# A nanobody against the flagellar rod protein FlgC

The starting design is a nanobody that lies across the strands of FlgC, a flagellar basal-body rod protein from Planctomycetota.

Target: MDPIEISAAGLRAQRARMDLIAANLANGDTTSARTEVRDGEVRHVPFRRKLAVLLEGAGGLPVVTVVEDRSEFRAESRPGHPHASAAGTVLFPNVDPMVEMVDMMAASRAYEANLTAVEVAKSMHQSALRILG

Starting binder: QVQLQESGGGLVQAGGSLRLSCAASGSIFSNDLMGWYRQAPGKEREFVATITYDGDTFYADSVKGRFTISRDNAKNTVYLQMNSLKPEDTAVYYCAVIRVGRSGFTDYQPYWGQGTQVTVSS

Predicted structure:
């Protein structure tokens, strides 16, 4: 496997991860991402937290999949809220901004590490071409 | 804590079809991925397919268009329909439950079945 290809795959994986974290943060208060009809009542379903999962792929290349975090939504009493149920309860996304920010920091560090590795691999490749030339 | 029972492996001629099944028991969470990996003699175990609770599927390039993964959440069972089989598909196929941690990405714990042999003769 070409070292540049490995590091570039890592950059793409970390970028996909960061994009999902950013979407989670941006939608932390999105109380209606879709609606359902249950027992004749329209219910608002909030944004659900998303996660990137990096699985081992064939030939050592990663497979990035996206899963929904199936933890419970946060329920709050907010009578009069446009998305409140008949009982006055609003469901909020299962997004904790502190968790997302910590995950973003980790993803950013890994992105920077892959970028540095690409730069080193490119420098080594260019030096090898100069030797041959 | 997670037990996996594969079935459906066997010997088949090239161009043929097989359907693998795997029933999962024990503590199964709704955010667990279910899937299939395979290991040919002398090779590393490789990803074949996964499926989310909501039915989203992901495939290795080598099997796209030939294999179909599906999941029955009521039975905690995952299936792999393998069509247009090739000798290169010969491997031990492992059922997997992949428990994704809170952070995702590499924060997960795989649980493996004992494997079922698939042999594709020319």
């Amino acid at each position: 496997m070409d070292p540049i290809e490995i590091s570039a795959a890592g950059l793409r994986a970390q970028r996909a991860r960061m994009d999902l974290i950013a979407a989670n943060l941006a939608n932390g208060d999105t109380t209606s991402a879709r609606t359902e009809v249950r027992d004749g009542e329209v219910r608002h379903v909030p944004f659900r937290r998303k996660l990137a999962v990096l699985l081992e792929g064939a030939g050592g290349l990663p497979v990035v999949t996206v899963v929904e975090d199936r933890s419970e939504f946060r329920a709050e009493s907010r009578p009069g809220h446009p998305h409140a149920s008949a009982a006055g309860t609003v469901l909020f996304p299962n997004v904790d901004p502190m968790v997302e920010m910590v995950d973003m920091m980790a993803a950013s560090r890994a992105y920077e590490a892959n970028l540095t590795a690409v730069e080193v691999a490119k420098s080594m490749h260019q030096s090898a071409l100069r030797i041959l030339g | 804590q997670v037990q996996l029972q594969e079935s459906g492996g066997g010997l088949v001629q090239a161009g043929g079809s097989l359907r693998l099944s795997c029933a999962a028991s024990g503590s199964i969470f709704s955010n667990d991925l279910m899937g299939w990996y395979r290991q040919a003699p002398g090779k590393e175990r490789e990803f074949v397919a996964t499926i989310t609770y909501d039915g989203d599927t992901f495939y290795a390039d080598s099997v796209k268009g030939r294999f179909t993964i599906s999941r029955d959440n009521a039975k905690n069972t995952v299936y792999l329909q393998m069509n247009s089989l090739k000798p290169e598909d010969t491997a031990v196929y492992y059922c997997a439950v992949i428990r994704v941690g809170r952070s995702g990405f590499t924060d997960y714990q795989p649980y493996w079945g004992q494997g079922t042999q698939v042999t594709v003769s020319s």

Numbering is sequential along each chain and follows no antibody scheme. In the binder's CDR3, F105 forms backbone hydrogen bonds with target A52 and L54 while its side chain reaches the helical residues A13, Q14 and R17. Binder Y108 covers target V53 to L55, and CDR1 and CDR2 meet the target around T65, V67 and R70.

All structures and binding effects here are computed, and none has been tested experimentally. Each step mutates the parent, the best design so far.

## Step 1: G104S+T106F

Binder G104 grazes target L51 and A52, and binder T106 rests on target L54. Introduce G104S+T106F and the prediction is a decline in binding. The serine hydrogen-bonds to the backbone of target A52, and the phenylalanine meets target V102. Binder F105, however, loses target A13, Q14 and its backbone bond to A52, so either mutation may unseat it.

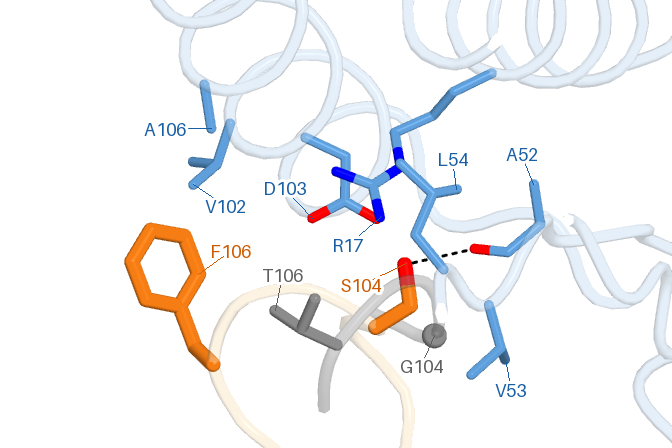
G104S+T106F near target A52, L54 and V102, with old side chains gray, new ones orange and target residues blue. The close-ups each come from a single predicted structure, whose polar contacts are dashed; the discussion ignores those that don't recur across predictions.

## Step 2: G101S

Binder G101 only brushes target L51. With G101S, the binder is predicted to bind much less tightly. No reliable pose emerges. The loop may need a backbone shape that glycine adopts most easily.

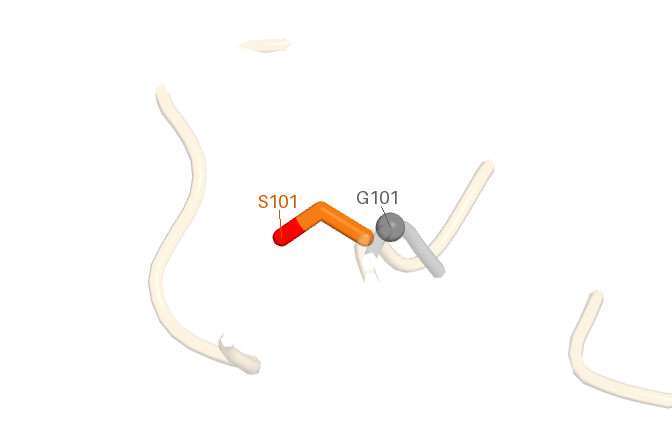
G101S, with no target residue close enough to draw.

## Step 3: F58I

In CDR2, binder F58 leans on target T65. F58I puts predicted binding above the parent's and is carried forward. Isoleucine keeps T65 and adds target V63, suggesting that a compact, branched side chain fits this strand well. Binder N31 also gains a hydrogen bond to target D69, while binder E46 leaves target A58.

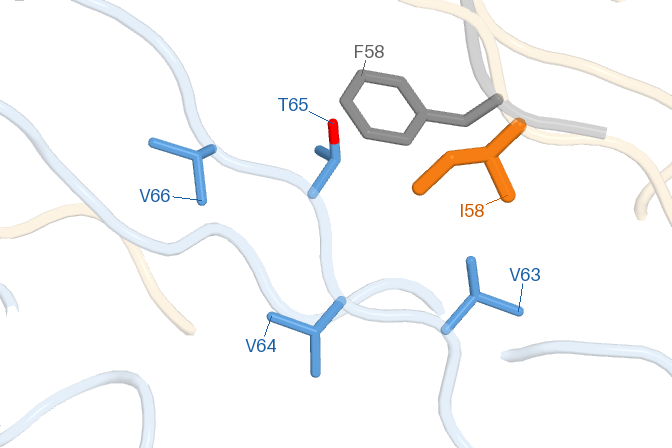
F58I beside target V63 to V66.

## Step 4: S30G+G101D+G104I

Binder S30 touches target R70, while both glycines skim target L51. The modeled complex suggests that S30G+G101D+G104I loosens binding. The isoleucine contacts target R17, L51 and D103, but binder F105 again loses target A13 and Q14. The new bulk may displace it, although the mutations' effects cannot be separated.

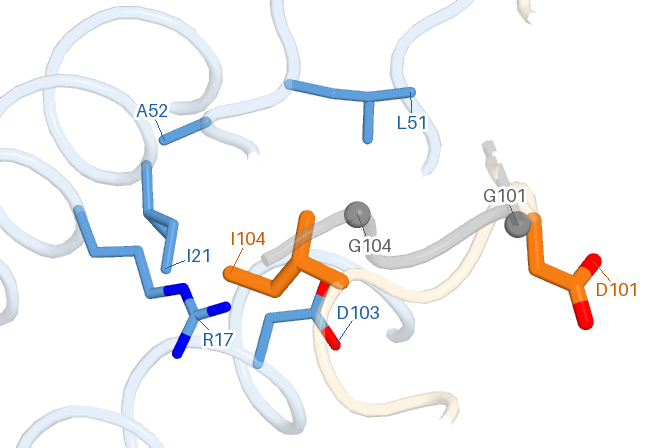
G104I and G101D, with target R17, L51 and D103.

## Step 5: G101Y

Here G101Y is examined, at the binder glycine that brushes target L51. Predicted binding is diminished. Tyrosine adds no real contact. Binder R102 pairs with target D69 but nears the like-charged R49, and binder S103 loses its hydrogen bond to target D103. Replacing the glycine seems to rearrange the loop.

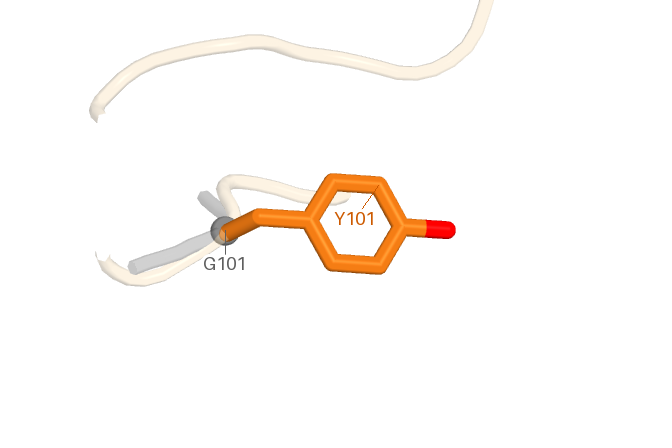
G101Y, with no target residue within drawing range.

## Step 6: T52L+G101S+Y108H

Binder T52 lightly touches target T65 to V67, and binder G101 skims target L51. Binder Y108 covers target V53 and L55 and hydrogen-bonds to the L54 backbone. For variant T52L+G101S+Y108H, predicted affinity is far lower than the parent's. No dependable pose is found. G101S does this alone, so little can be inferred about the other mutations.

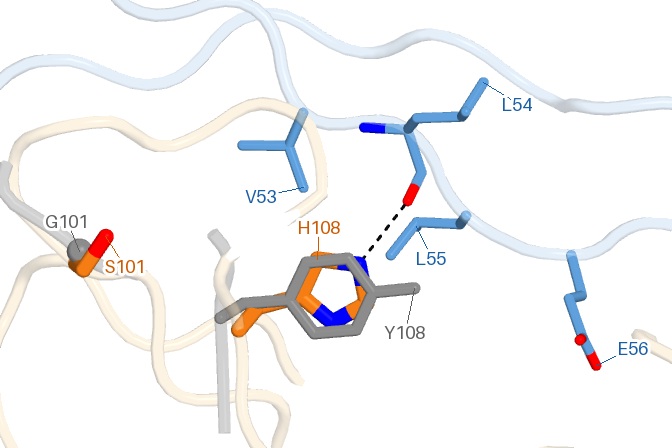
Y108H and G101S, with target V53 to E56.

## Step 7: G104L

Binder G104 sits just against target L51 and A52. Introduce G104L and the model gives weaker binding. Leucine reaches target R17, but binder F105 gives up target A13, Q14 and the backbone bond to A52. As in the earlier variants, a side chain at this position appears to push its neighbor out of place.

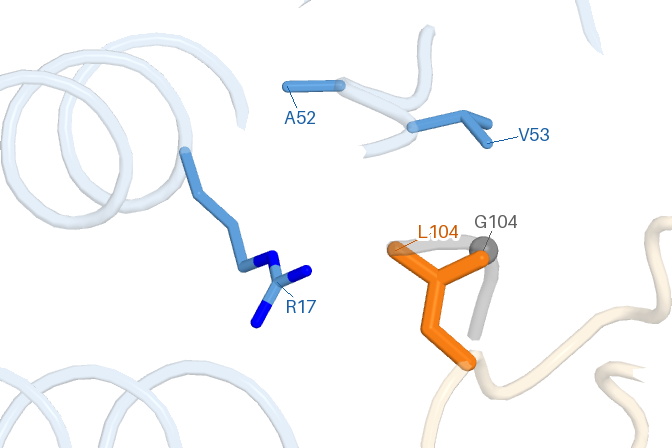
G104L near target R17, A52 and V53.

## Step 8: T106S

Binder T106 lies against target L54. With T106S, the binder is expected to bind far less tightly. Serine makes no lasting contact, and binder I58 loses target V63. Threonine's methyl group probably supplies a close nonpolar fit against the leucine.

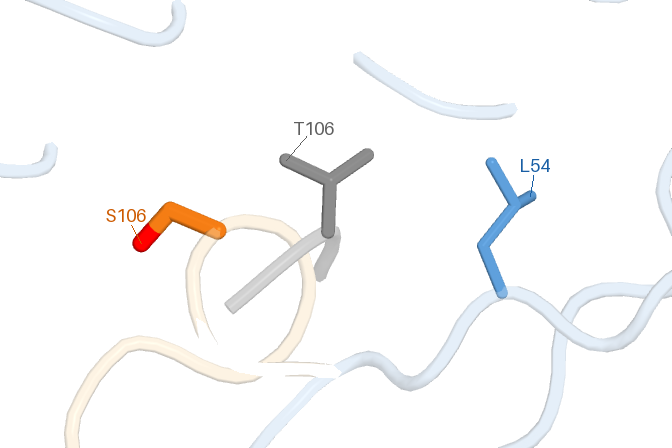
T106S beside target L54.

## Step 9: N31S+D56G+G101T

Binder N31 hydrogen-bonds to target D69 and the R70 backbone. Binder D56 has no stable contact, and binder G101 grazes target L51. N31S+D56G+G101T sends predicted binding sharply down. The pose becomes uncertain. Loss of the glycine is a plausible cause, though the shorter residue at 31 may contribute.

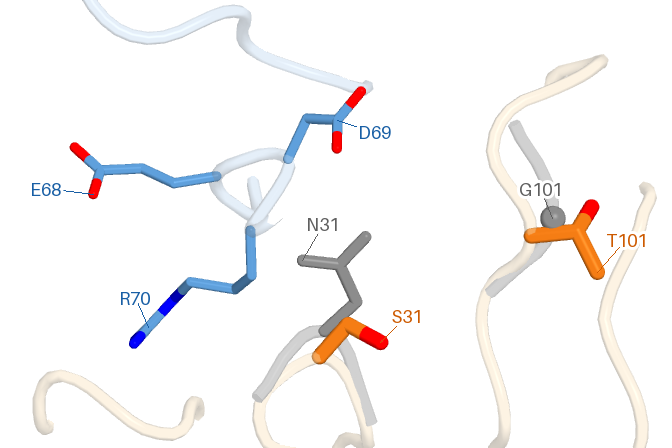
N31S and G101T, with target E68, D69 and R70.

## Step 10: D54S+I58R

Binder D54 forms a salt bridge with target R70 but lies near the like-charged E68. Binder I58 rests on target V63 and T65. The modeled complex suggests that D54S+I58R leaves binding about the same, so the parent stays. Serine sheds both attraction and repulsion, and arginine trades packing for a hydrogen bond to the backbone of target V64. Gains and losses may cancel.

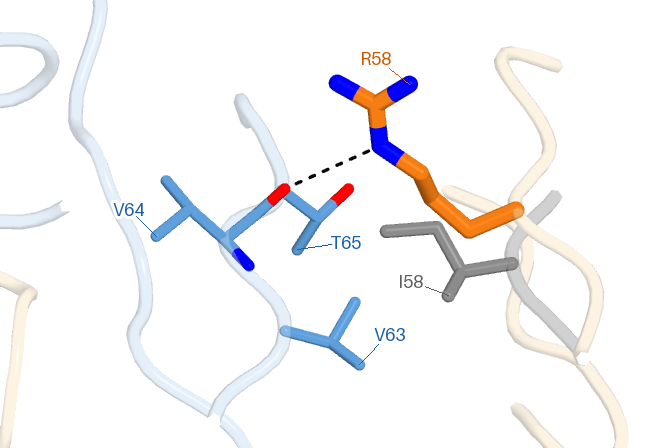
I58R beside target V63, V64 and T65.

## Step 11: Y53W+I58N+I98L

Here Y53W+I58N+I98L is examined. The original binder residues contact target R70, the V63 and T65 pair, and L55, respectively. Computed binding is reduced. Leucine keeps L55, but tryptophan finds no steady partner and asparagine only brushes T65. Binder N31 also leaves target D69. Thinner contact around CDR1 and CDR2 is a likely explanation.

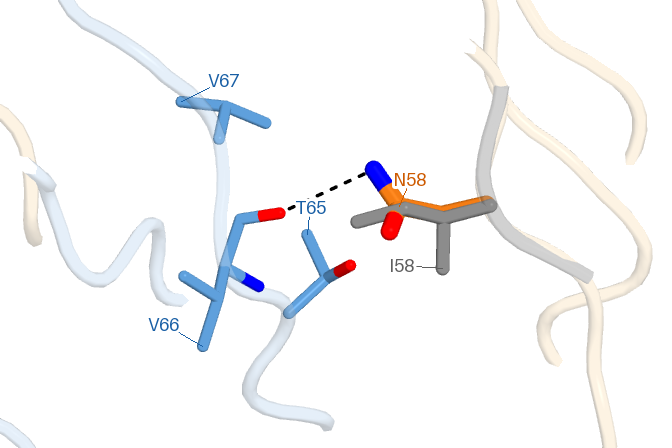
I58N near target T65 to V67, with the old binder superimposed on the new pose.

## Step 12: I98Y+G104K

Binder I98 meets target L55, and binder G104 skims target L51 and A52. Variant I98Y+G104K has much lower predicted affinity than the parent. It has no credible pose. Both mutations add bulk, and lysine may also be repelled by target R17.

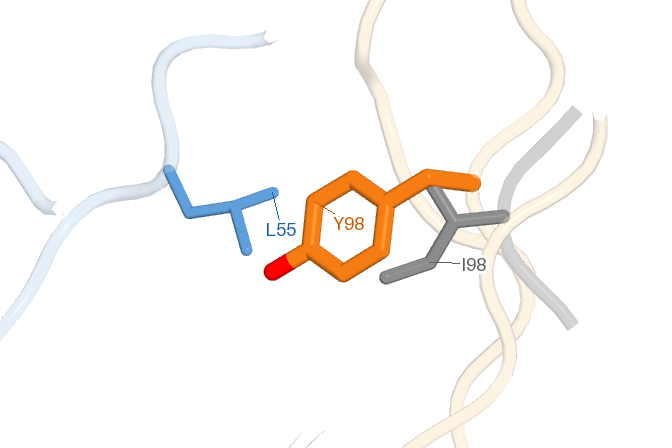
I98Y beside target L55.

## Step 13: T52M+I58L

Binder T52 grazes target T65 to V67, and binder I58 covers target V63 and T65. Introduce T52M+I58L and the expected result is a steep decline in binding. The model cannot place the binder confidently. Methionine may crowd the strand, or leucine may fit differently from isoleucine, but neither is tested alone.

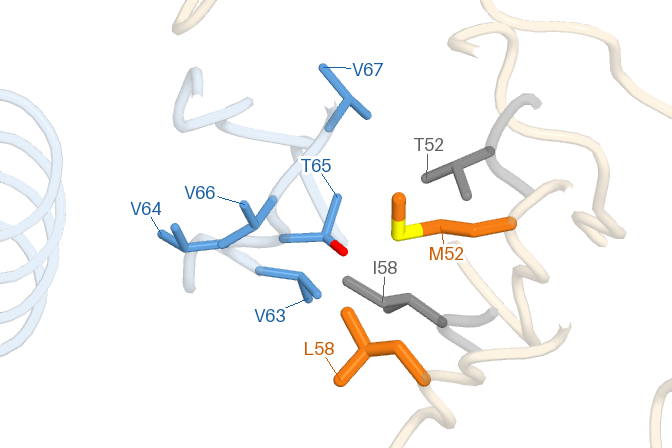
I58L and T52M along target V63 to V67.

## Step 14: Y53D+F105H

Binder Y53 leans on target R70, and binder F105 bridges the target's helix and strand, from A13, Q14 and R17 to A52 and L54. With Y53D+F105H, the modeled binder holds the target far less tightly. No convincing pose remains. The smaller, more polar histidine may fill that site poorly, though losing the tyrosine could also matter.

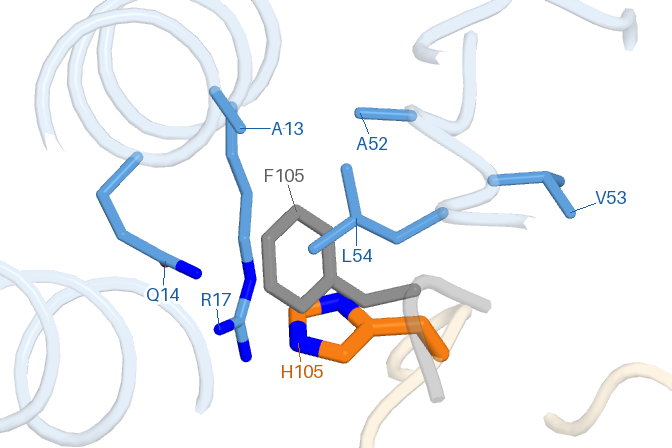
F105H among target A13, Q14, R17, A52 and L54.

## Step 15: S103R+P110R

Binder S103 hydrogen-bonds to target D103, while binder P110 has no consistent contact. S103R+P110R raises predicted binding, and both mutations are carried forward. Binder R110 forms a salt bridge with target E56, whereas binder R103 merely brushes target L51. Binder V100 gains target V67, and binder N31 releases target D69 and R70. The new charge pair plausibly helps, but its effect is not isolated.

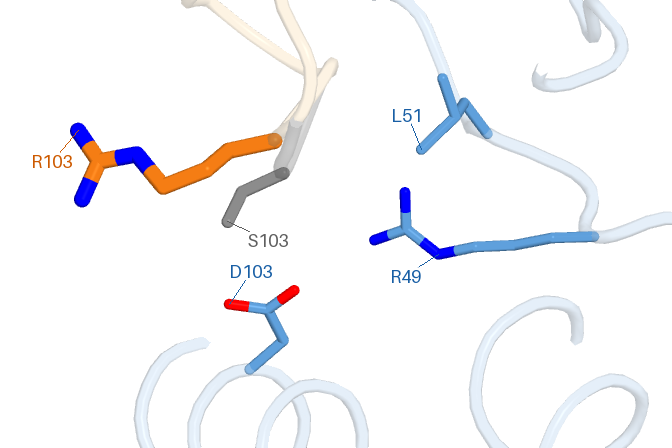
S103R near target R49, L51 and D103.

## Step 16: L33I+D54G+R102N

Binder L33 touches target V67, binder D54 lies near the like-charged target E68, and binder R102 makes a backbone hydrogen bond to target R49. The modeled complex suggests that L33I+D54G+R102N tightens binding, making this the new parent. Isoleucine spans target V53, L55 and V67, glycine removes the acid near E68, and asparagine keeps the R49 bond without a positive charge. Binder D61 also gains a hydrogen bond to the backbone of target G59. Broader packing and less repulsion may both contribute.

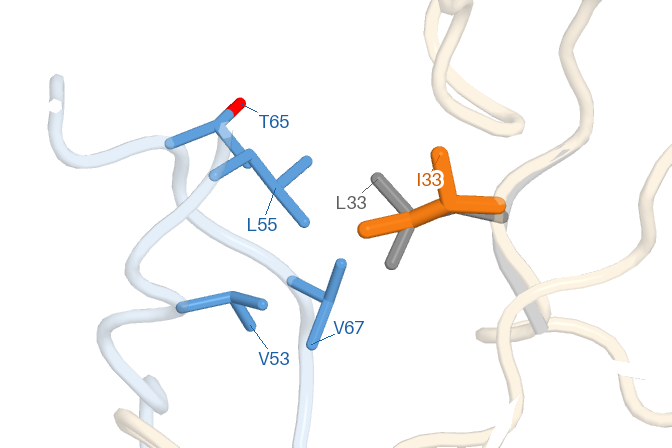
L33I among target V53, L55, T65 and V67.

## Step 17: F29Y+I58T+R103K

Here F29Y+I58T+R103K is examined. Binder F29 rests on target R70, binder I58 on target V63, and binder R103 grazes target L51 and D103. Predicted binding is essentially unaffected, and the parent is kept. Tyrosine retains R70, threonine meets target G57 instead of V63, and lysine stays peripheral. These changes, which roughly preserve shape or charge, seem tolerable together.

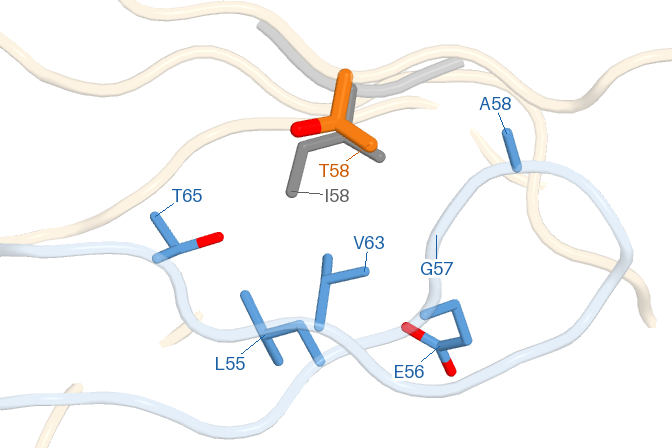
I58T near target G57, V63 and T65.

## Step 18: D107N

Binder D107 makes no sustained contact. Variant D107N has a predicted affinity similar to the parent's and is not adopted. Asparagine also stays clear of the target, so this charge seems to matter little. Binder F105 loses target A13 here, as in step 17, without evident cost.

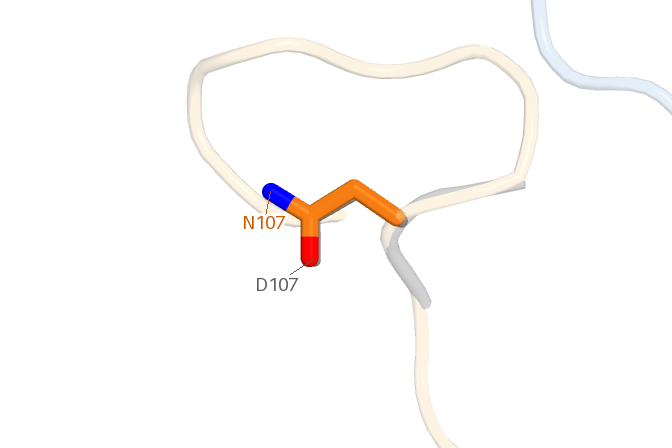
D107N, with no target residue near enough to show.

## What the target asks of a binder

The best design comes from step 16 and carries L33I+D54G+F58I+R102N+S103R+P110R. It has a confidently modeled interface and is predicted to bind far better than the start.

Final binder: QVQLQESGGGLVQAGGSLRLSCAASGSIFSNDIMGWYRQAPGKEREFVATITYGGDTIYADSVKGRFTISRDNAKNTVYLQMNSLKPEDTAVYYCAVIRVGNRGFTDYQRYWGQGTQVTVSS

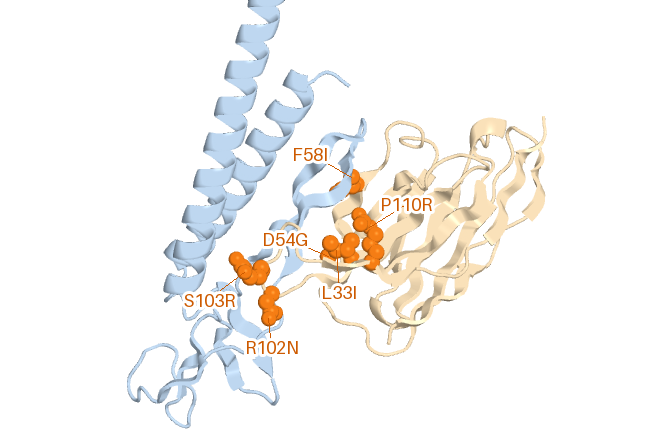
The final complex, with the target pale blue, the binder pale orange and side chains that differ from the start as orange spheres.

The predictions favor a CDR3 that pairs with the target backbone at A52 and L54. Binder F105 sets an aromatic ring against target A13, Q14 and R17, and binder T106 supplies a small branched side chain against target L54. The nonpolar patch of target V53, L55 and V67 suits binder I33, I98, V100 and Y108. At binder position 58, isoleucine is favored over phenylalanine against target V63, though other residues pass in combination.

At the edges, the favored design meets target E56 with binder R110 and Y37, and target R70 with binder F29 and N31. It also drops the acid near target E68 and the positive charge near target R49.

The predictions argue against replacing binder G101 or G104 and against trimming T106 to serine. With less certainty, they also disfavor enlarging binder T52 or making F105 polar. New contacts appear to be worth little when they disturb the way CDR3 sits.